The binder covered a patch of a DUF6756 family protein from an unclassified Deinococcus, where loops bearing tryptophans and histidines lay beside glutamates from a helix and a strand. The starting design, an 82-residue minibinder, laid two helices across this mixed aromatic and acidic surface.

Target sequence: MRTSVMEAIKALGINPDTLVAVRLTQYDAVLGKILETFTTLGQRGKNNSWLWEHFRGQKAVYSTKGRNNLDALESLIADNKRVWFLAEDWEGNKKRGNYWLFEGSPDSIVSVIRELHHLEYYIAAKDFSWLICENHHNNLIGVGELMCNRIDGLQQGKK

Starting binder: GSDELEAEYERVDAEKRAVAREYMRLVRAYRERRRQREASGSSGEAAEREDRDFEREAAEYRERYYSLKERKEELAELLLRQ

Predicted complex (target, then binder):
Amino acid sequence: MRTSVMEAIKALGINPDTLVAVRLTQYDAVLGKILETFTTLGQRGKNNSWLWEHFRGQKAVYSTKGRNNLDALESLIADNKRVWFLAEDWEGNKKRGNYWLFEGSPDSIVSVIRELHHLEYYIAAKDFSWLICENHHNNLIGVGELMCNRIDGLQQGKK
Amino acid sequence: GSDELEAEYERVDAEKRAVAREYMRLVRAYRERRRQREASGSSGEAAEREDRDFEREAAEYRERYYSLKERKEELAELLLRQ
Repeated sequence: MRTSVMEAIKALGINPDTLVAVRLTQYDAVLGKILETFTTLGQRGKNNSWLWEHFRGQKAVYSTKGRNNLDALESLIADNKRVWFLAEDWEGNKKRGNYWLFEGSPDSIVSVIRELHHLEYYIAAKDFSWLICENHHNNLIGVGELMCNRIDGLQQGKK
Repeated sequence: GSDELEAEYERVDAEKRAVAREYMRLVRAYRERRRQREASGSSGEAAEREDRDFEREAAEYRERYYSLKERKEELAELLLRQ
């Protein structure tokens, strides 16, 4: 998964400063904060699949039957300069747990997701105030009041 | 017993990883062909057929992958209860 993201950055000609792998010295702290803030799993979540089954707190779901989930995602996160991007490792290599963590701009992250054809990812605010993910059922799930309000506004045609 | 359950878990996990590797190979090959096609300005029916063929094959791999992943998670739950 990490290699696939880096290959996509290169192939798309994305400025590599706009999407970087989180250093291993910071990785455990940031991943742990995401898991503790947004899930009931805590530190055990680094080895779990489908974190979206374990979200805690206020949630909202955006469902489209169309091809526009990534367009909706882009609009929902566009106000942030940088975010945390959590990608699940499809091979499930046990050495590093299930997840790879990146930091980047919304535009670069959405472009990479579109290129890789992967269905499950998690994106969190740098201050951990919200999270959004897409599960393999093509639902966008938002967590935290701000993201829930954005999703509700998008569904109602309101901001 | 738990030995049989562990062996089944390992078989399912190995098959899932093999499917994941084949899927990633398929995606990489398609991305490379698409980039070359776009760089040459090629379009038309042949390009559209290639995209449809890729999406069909990719969907088959994704379906197998998530089926195996679901089975792996079920076995992991059973092993945890042992």

All structures and binding effects described here were model predictions, and experiments might show something different.

At the outset, binder helix 1 ran past the target's Trp90, Glu91, His117 and Glu115. Helix 2 shared Trp90 and His117 and also reached Leu119, His136, Glu88, Trp50 and Ser49. Each round made substitutions in the best design so far, called the parent, and was compared with it.

## Round 1: R31Y/Y66T

Binder Arg31, on helix 1, packed against the target's Glu115 and formed a salt bridge with it. Tyr66, on helix 2, rested on target Trp90 and His136.

The pair was disfavored by the calculation, and the starting design remained the parent. The variant could not be placed reliably, so its contacts were unknown. Losing either a charge pair or a broad aromatic ring could have been responsible.

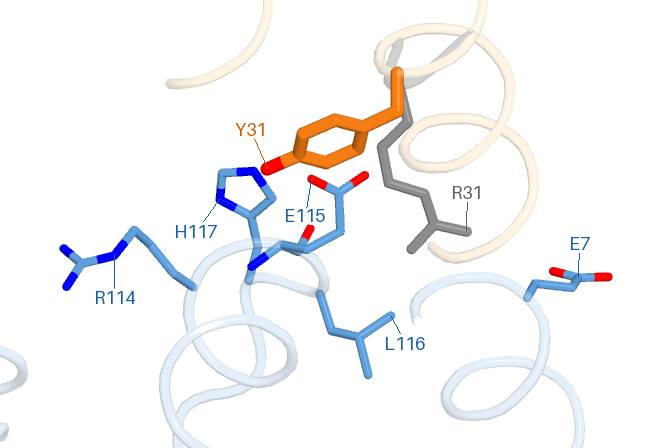
R31Y near target Glu115, Leu116 and His117, with the variant laid onto the parent's pose, the old side chain in gray, the new one in orange and target residues in blue. In every panel, a dashed line is a polar contact in that particular model; some don't hold up in repeat predictions, and the text doesn't count them.

## Round 2: M24L

Met24, on binder helix 1, only grazed the target's Ser4.

Leucine outperformed it in silico, and M24L was carried forward. Leu24 packed against target Glu91. Elsewhere, binder Arg17, Val27 and Glu55 gained contacts with target Gly92, His117 and Arg67, respectively, while binder Arg62 left Trp90. The branched, less flexible side chain may have settled helix 1 more snugly against the target's loops.

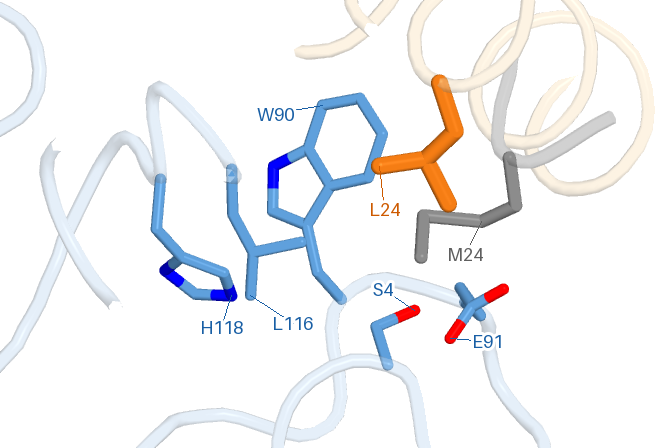
M24L among target Ser4, Trp90, Glu91, Leu116 and His118.

## Round 3: E70Q

Glu70, on binder helix 2, made only marginal contact with the target's Trp50 in this parent.

Glutamine was expected to hurt badly and was not kept. No dependable binding arrangement emerged. So light a contact did not explain so large an effect. Because glutamine preserves the size of glutamate but removes its charge, the charge may have mattered, perhaps within the binder itself.

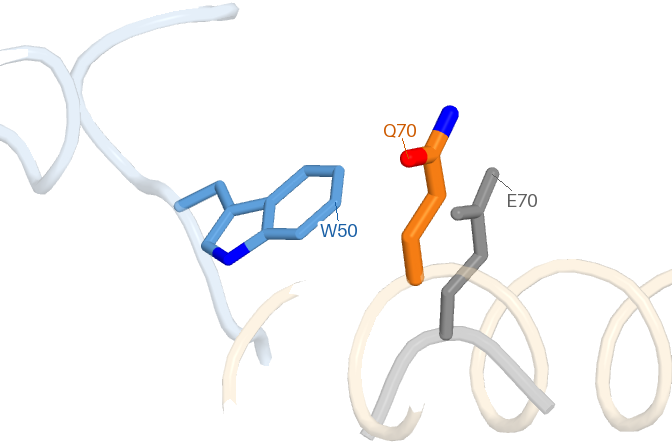
E70Q beside target Trp50.

## Round 4: Y23F/Y65H

Binder Tyr23 on helix 1 and Tyr65 on helix 2 both packed against the target's Trp90. Each also made a hydrogen bond to the target backbone, Tyr23 at His117 and Tyr65 at Trp90.

This variant underperformed the parent in silico and was dropped. Phe23 and His65 still lay against Trp90, but both hydrogen bonds were gone. Giving up two polar anchors at once might have been the cost, although the round could not separate the substitutions.

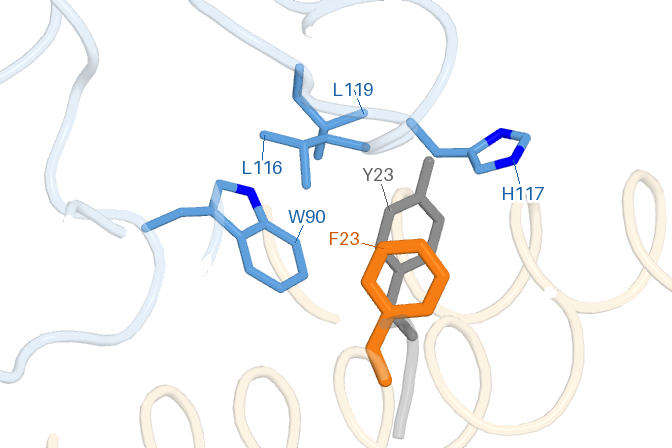
Y23F with target Trp90, Leu116, His117 and Leu119.

## Round 5: A20L/R31T

Both positions lay on binder helix 1, where Ala20 sat against the target's Trp90 and Arg31 paired with Glu115.

The calculation strongly disfavored the combination, leaving the parent unchanged. The variant's position on the target was uncertain. Leucine may have been too bulky for a spot where a methyl group already reached the tryptophan, or threonine, short and poorly suited to helices, may have failed to engage Glu115.

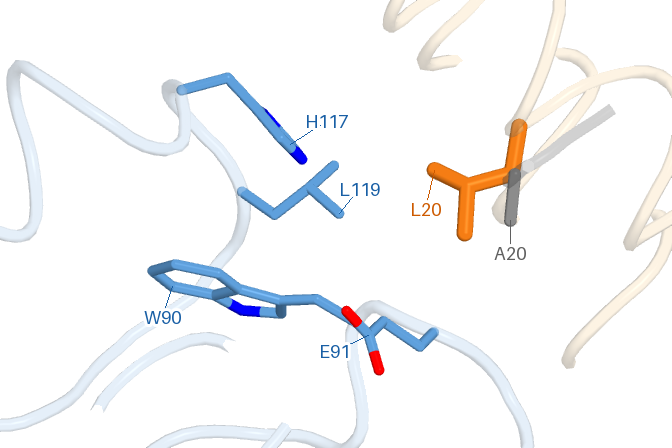
A20L with target Trp90, Glu91, His117 and Leu119.

## Round 6: Y30L/R35L

On binder helix 1, Tyr30 brushed the target's His117, and Arg35 formed a salt bridge with Glu115.

The two leucines were expected to hurt, so the parent stayed. Leu30 remained at the fringe of His117, and Leu35 found no lasting partner. Binder Leu24 gained packing on Trp90, but Glu55 lost both its packing and its salt bridge with target Arg67. The disappearance of two charge pairs offered a plausible explanation.

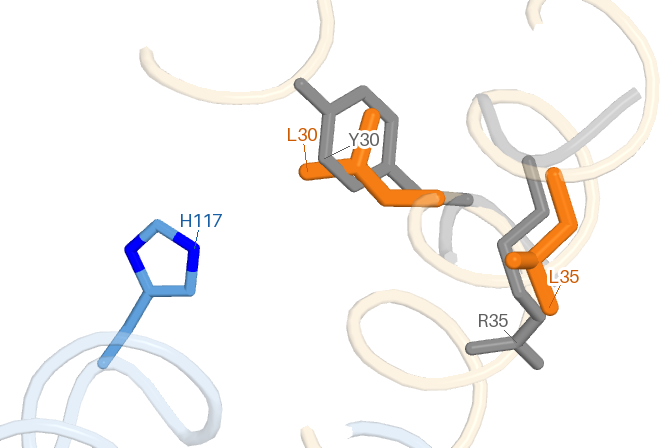
R35L and Y30L with target His117, the parent binder laid onto the variant's pose.

## Round 7: E73Y

Glu73, on binder helix 2, hydrogen-bonded to the target's Ser49 and packed against Trp50.

Tyrosine underperformed by a wide margin in silico and was discarded. The model gave no trustworthy placement for this variant. An aromatic ring might seem a natural neighbor for tryptophan, but this one probably could not reproduce the carboxylate's bond to serine, and it may have crowded the loop.

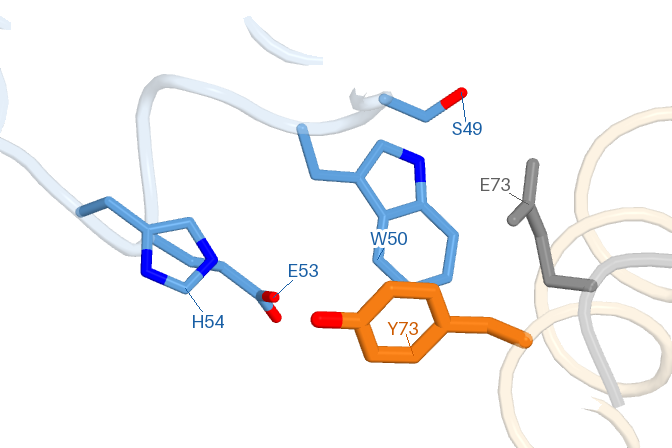
E73Y near target Ser49, Trp50, Glu53 and His54.

## Round 8: R35E/E70V

Arg35 on binder helix 1 was salt-bridged to the target's Glu115, while Glu70 on helix 2 lay at the very edge of Trp50.

Together the substitutions were heavily disfavored by the calculation, and neither was retained. The way the chains met was unresolved. Glu35 would have put a negative charge near Glu115, inviting repulsion. However, neutralizing position 70 had been very costly by itself in round 3, so the charge reversal could not be singled out.

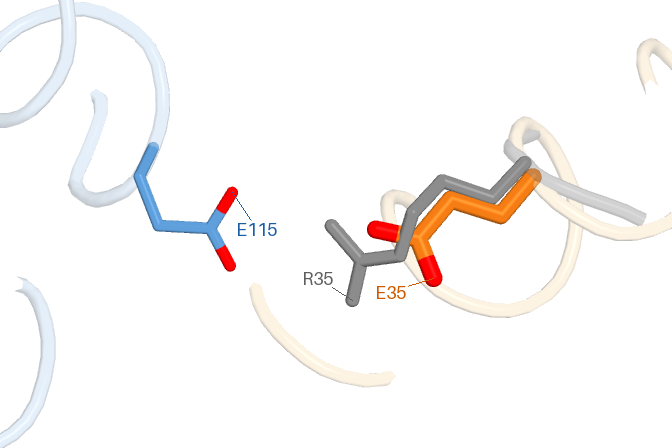
R35E near target Glu115, with the variant laid onto the parent's pose.

## Round 9: L24R/R31N

Binder Leu24 packed against the target's Glu91, and Arg31, two turns farther along helix 1, formed a salt bridge with Glu115.

This pair was favored by the calculation and became the new parent. Arg24 made a salt bridge with Glu91 and a hydrogen bond to target His118. Asn31 packed on Glu115 and hydrogen-bonded to both its side chain and its backbone. Binder Arg34 picked up a salt bridge with Glu115, while Glu73 lost its packing on Trp50.

Position 31 therefore did not have to be positive, perhaps because a neighboring arginine could supply the charge while a short amide made close hydrogen bonds. Either substitution, or both, could have produced the gain.

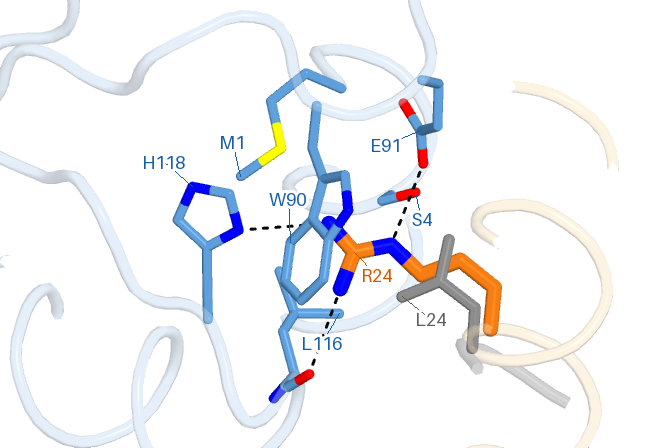
L24R among target Ser4, Trp90, Glu91, Leu116 and His118.

## Round 10: R17H/Y66K

Arg17, on binder helix 1, lay against the target's Glu91 and Gly92. Tyr66, on helix 2, packed on target Glu120 and His136.

The variant underperformed in silico and was set aside. The binder shifted, with His17 packing on Glu91 and bonding to its backbone, and Lys66 resting on Trp50. Binder Ala20 and Arg21 also gained contacts with Glu91, but Tyr23 lost its bond to the His117 backbone and Val27 left Leu116 and His117. The move seemed to trade a good fit around His117 for less useful contacts at Glu91.

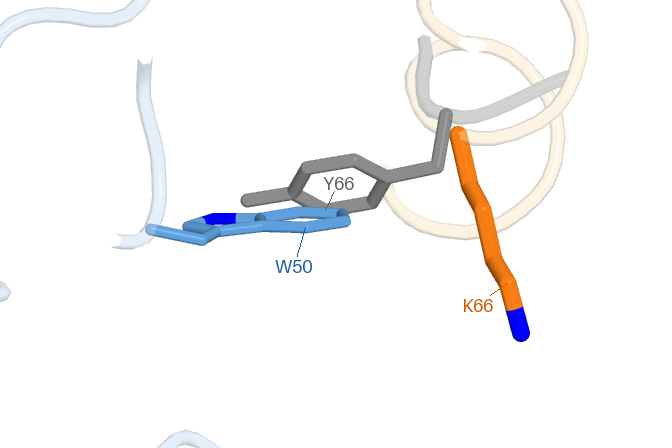
Y66K beside target Trp50, with the parent binder laid onto the variant's pose.

## Round 11: N31Y/K69Q

Asn31 on binder helix 1 held the target's Glu115 through packing and hydrogen bonds. Lys69 on helix 2 lay against target Trp50 and Glu88, forming a salt bridge with the latter.

These changes were expected to hurt severely, and the parent was kept. No credible complex was obtained. Glutamine could not replace the lysine's charge, and tyrosine may have been too large to fit as asparagine had. Tyr31 had now appeared in two disfavored variants, though never alone.

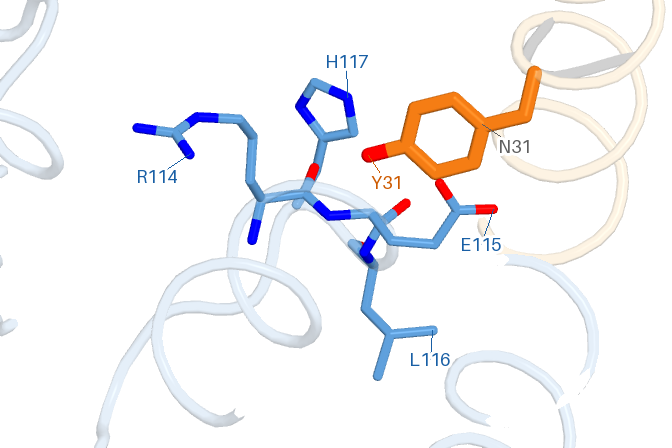
N31Y near target Arg114, Glu115, Leu116 and His117, with the variant laid onto the parent's pose.

## Round 12: D13Q/Y23F

On binder helix 1, Asp13 had no persistent contact with the target. Tyr23 packed on target Trp90 and hydrogen-bonded to the backbone of His117.

The variant outperformed its parent in silico, and both substitutions were carried forward. Gln13 also lacked a steady partner, while Phe23 packed on both Trp90 and His117. Binder Arg62 now bonded to the His117 backbone, and Tyr66 gained packing and a hydrogen bond with target Glu88. Arg17 lost its contacts with Glu91 and Gly92.

Removing the hydroxyl may have freed the His117 backbone for Arg62, and glutamine may have suited the helix better than aspartate. Since Y23F had been part of a disfavored pair in round 4, its value could have depended on the surrounding substitutions.

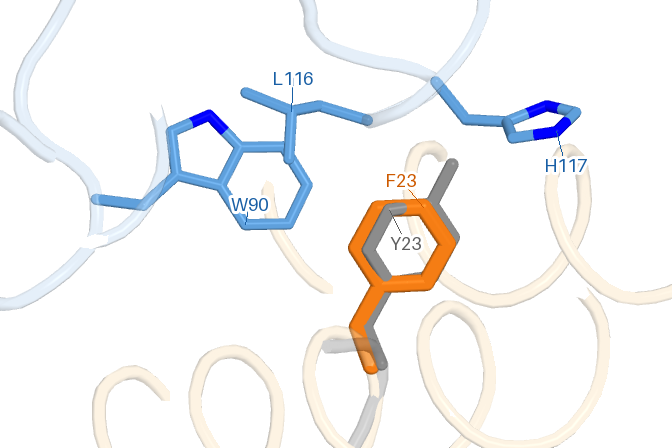
Y23F with target Trp90, Leu116 and His117.

## Round 13: Y65H

Tyr65, on binder helix 2, packed against the target's Trp90.

Histidine performed about the same in silico, so the parent retained tyrosine. His65 kept the Trp90 packing and added a hydrogen bond to target Glu88. Binder Lys16 bonded to the Trp90 backbone, and Arg17 and Arg21 met Glu91. In exchange, Tyr66 lost a hydrogen bond to Trp90 and Glu70 left Trp50. These changes apparently balanced, suggesting that either ring could serve in this parent.

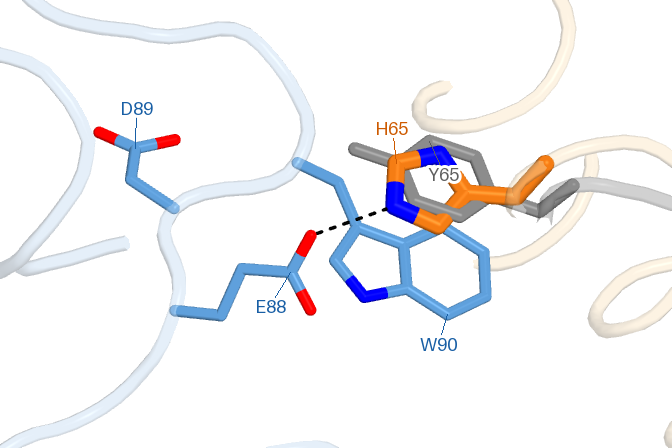
Y65H with target Glu88, Asp89 and Trp90.

## Round 14: A58H/Y65H

Both sites lay on binder helix 2, with Ala58 just within reach of the target's His117 and Tyr65 resting on Trp90.

The calculation disfavored this variant sharply, and it was not adopted. His58 packed on His117 and bonded to its backbone, while His65 packed on and bonded to Trp90. Binder Arg62 lost its Trp90 packing and its His117 backbone bond, bonding to target Asn138 instead. Contact with Trp50 was lost by Tyr66 and gained by Glu73.

Because Y65H alone had been neutral, the penalty pointed to A58H, at least alongside His65. The larger side chain probably displaced Arg62, at a cost that its own contacts did not repay.

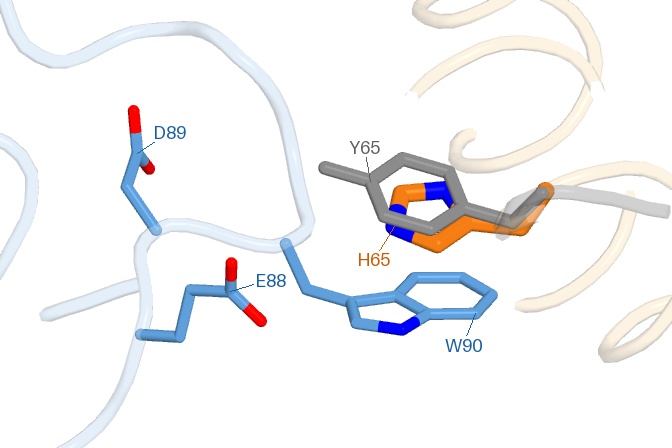
Y65H, as modelled in the double variant, with target Glu88, Asp89 and Trp90.

## Round 15: R34K/A58H

Arg34 on binder helix 1 formed a salt bridge with the target's Glu115, and Ala58 on helix 2 lightly touched His117.

The pair was expected to hurt and was left behind. Lys34 kept the charge but held no steady contact, and His58 only skimmed His117. Once again, binder Arg62 lost its hold on Trp90 and the His117 backbone, and Tyr66 left Trp50. The repetition suggested that His58 disturbed its neighbors even without bonding to His117, although the missing salt bridge could also have contributed.

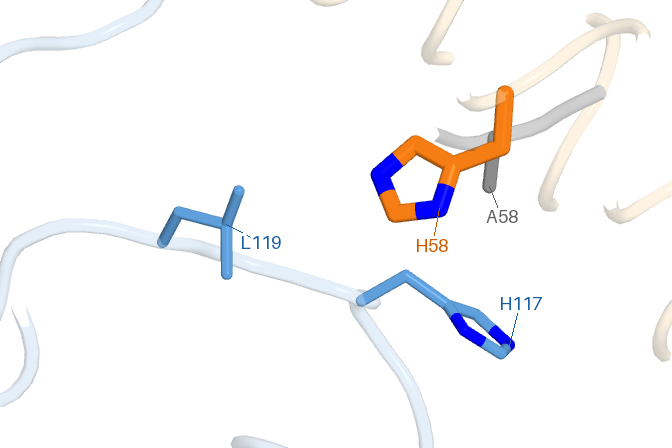
A58H with target His117 and Leu119.

## The final design and what the target wants

The best design overall came from round 12 and carried D13Q/Y23F/M24R/R31N relative to the start. It far outperformed the starting design in silico, and its interface was predicted with confidence.

Final binder: GSDELEAEYERVQAEKRAVAREFRRLVRAYNERRRQREASGSSGEAAEREDRDFEREAAEYRERYYSLKERKEELAELLLRQ

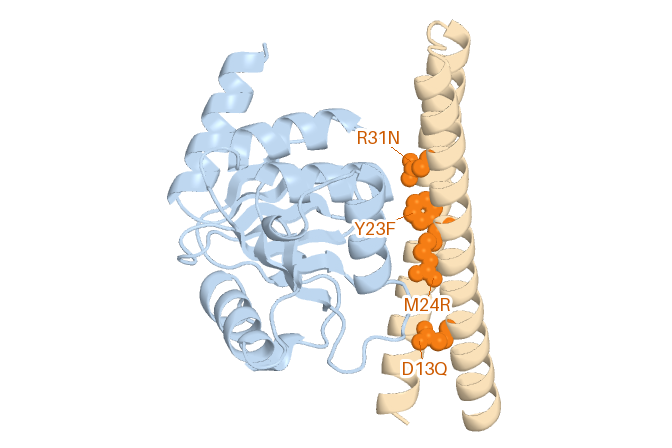
The whole final complex, with the target in pale blue, the binder in pale orange and the side chains that differ from the start as orange spheres.

The predictions favored a close, largely nonpolar fit around the target's Trp90, Leu116 and His117. Binder Ala20, Phe23, Val27 and Phe54 supplied it, along with a ring at position 65, either tyrosine or histidine. Arg62 packed on Trp90 and Leu119 and bonded to the His117 backbone. Tyr66 reached widely, touching target Trp50, Glu88, Trp90, Glu120 and His136 and hydrogen-bonding to side chains and backbone.

Around that center, the predictions favored complementary polar groups. Target Glu115 took a short amide at binder position 31 and arginines at 34 and 35. Target Glu7, Glu88 and Arg67 paired with binder Arg28, Lys69 and Glu55, respectively, and the Ser49–Trp50 loop was best served by glutamates at 70 and 73. Leucine beat methionine at position 24 in silico. The arginine that succeeded it reached Glu91 when introduced, but was not among the final model's main contacts.

The clearest changes to avoid, as predicted, were neutralizing Glu70, putting tyrosine at 73 and enlarging Ala58 to histidine. Evidence from paired substitutions also cautioned against bulk at 20, tyrosine or threonine at 31, removing the ring at 66, and replacing Arg34, Arg35 or Lys69.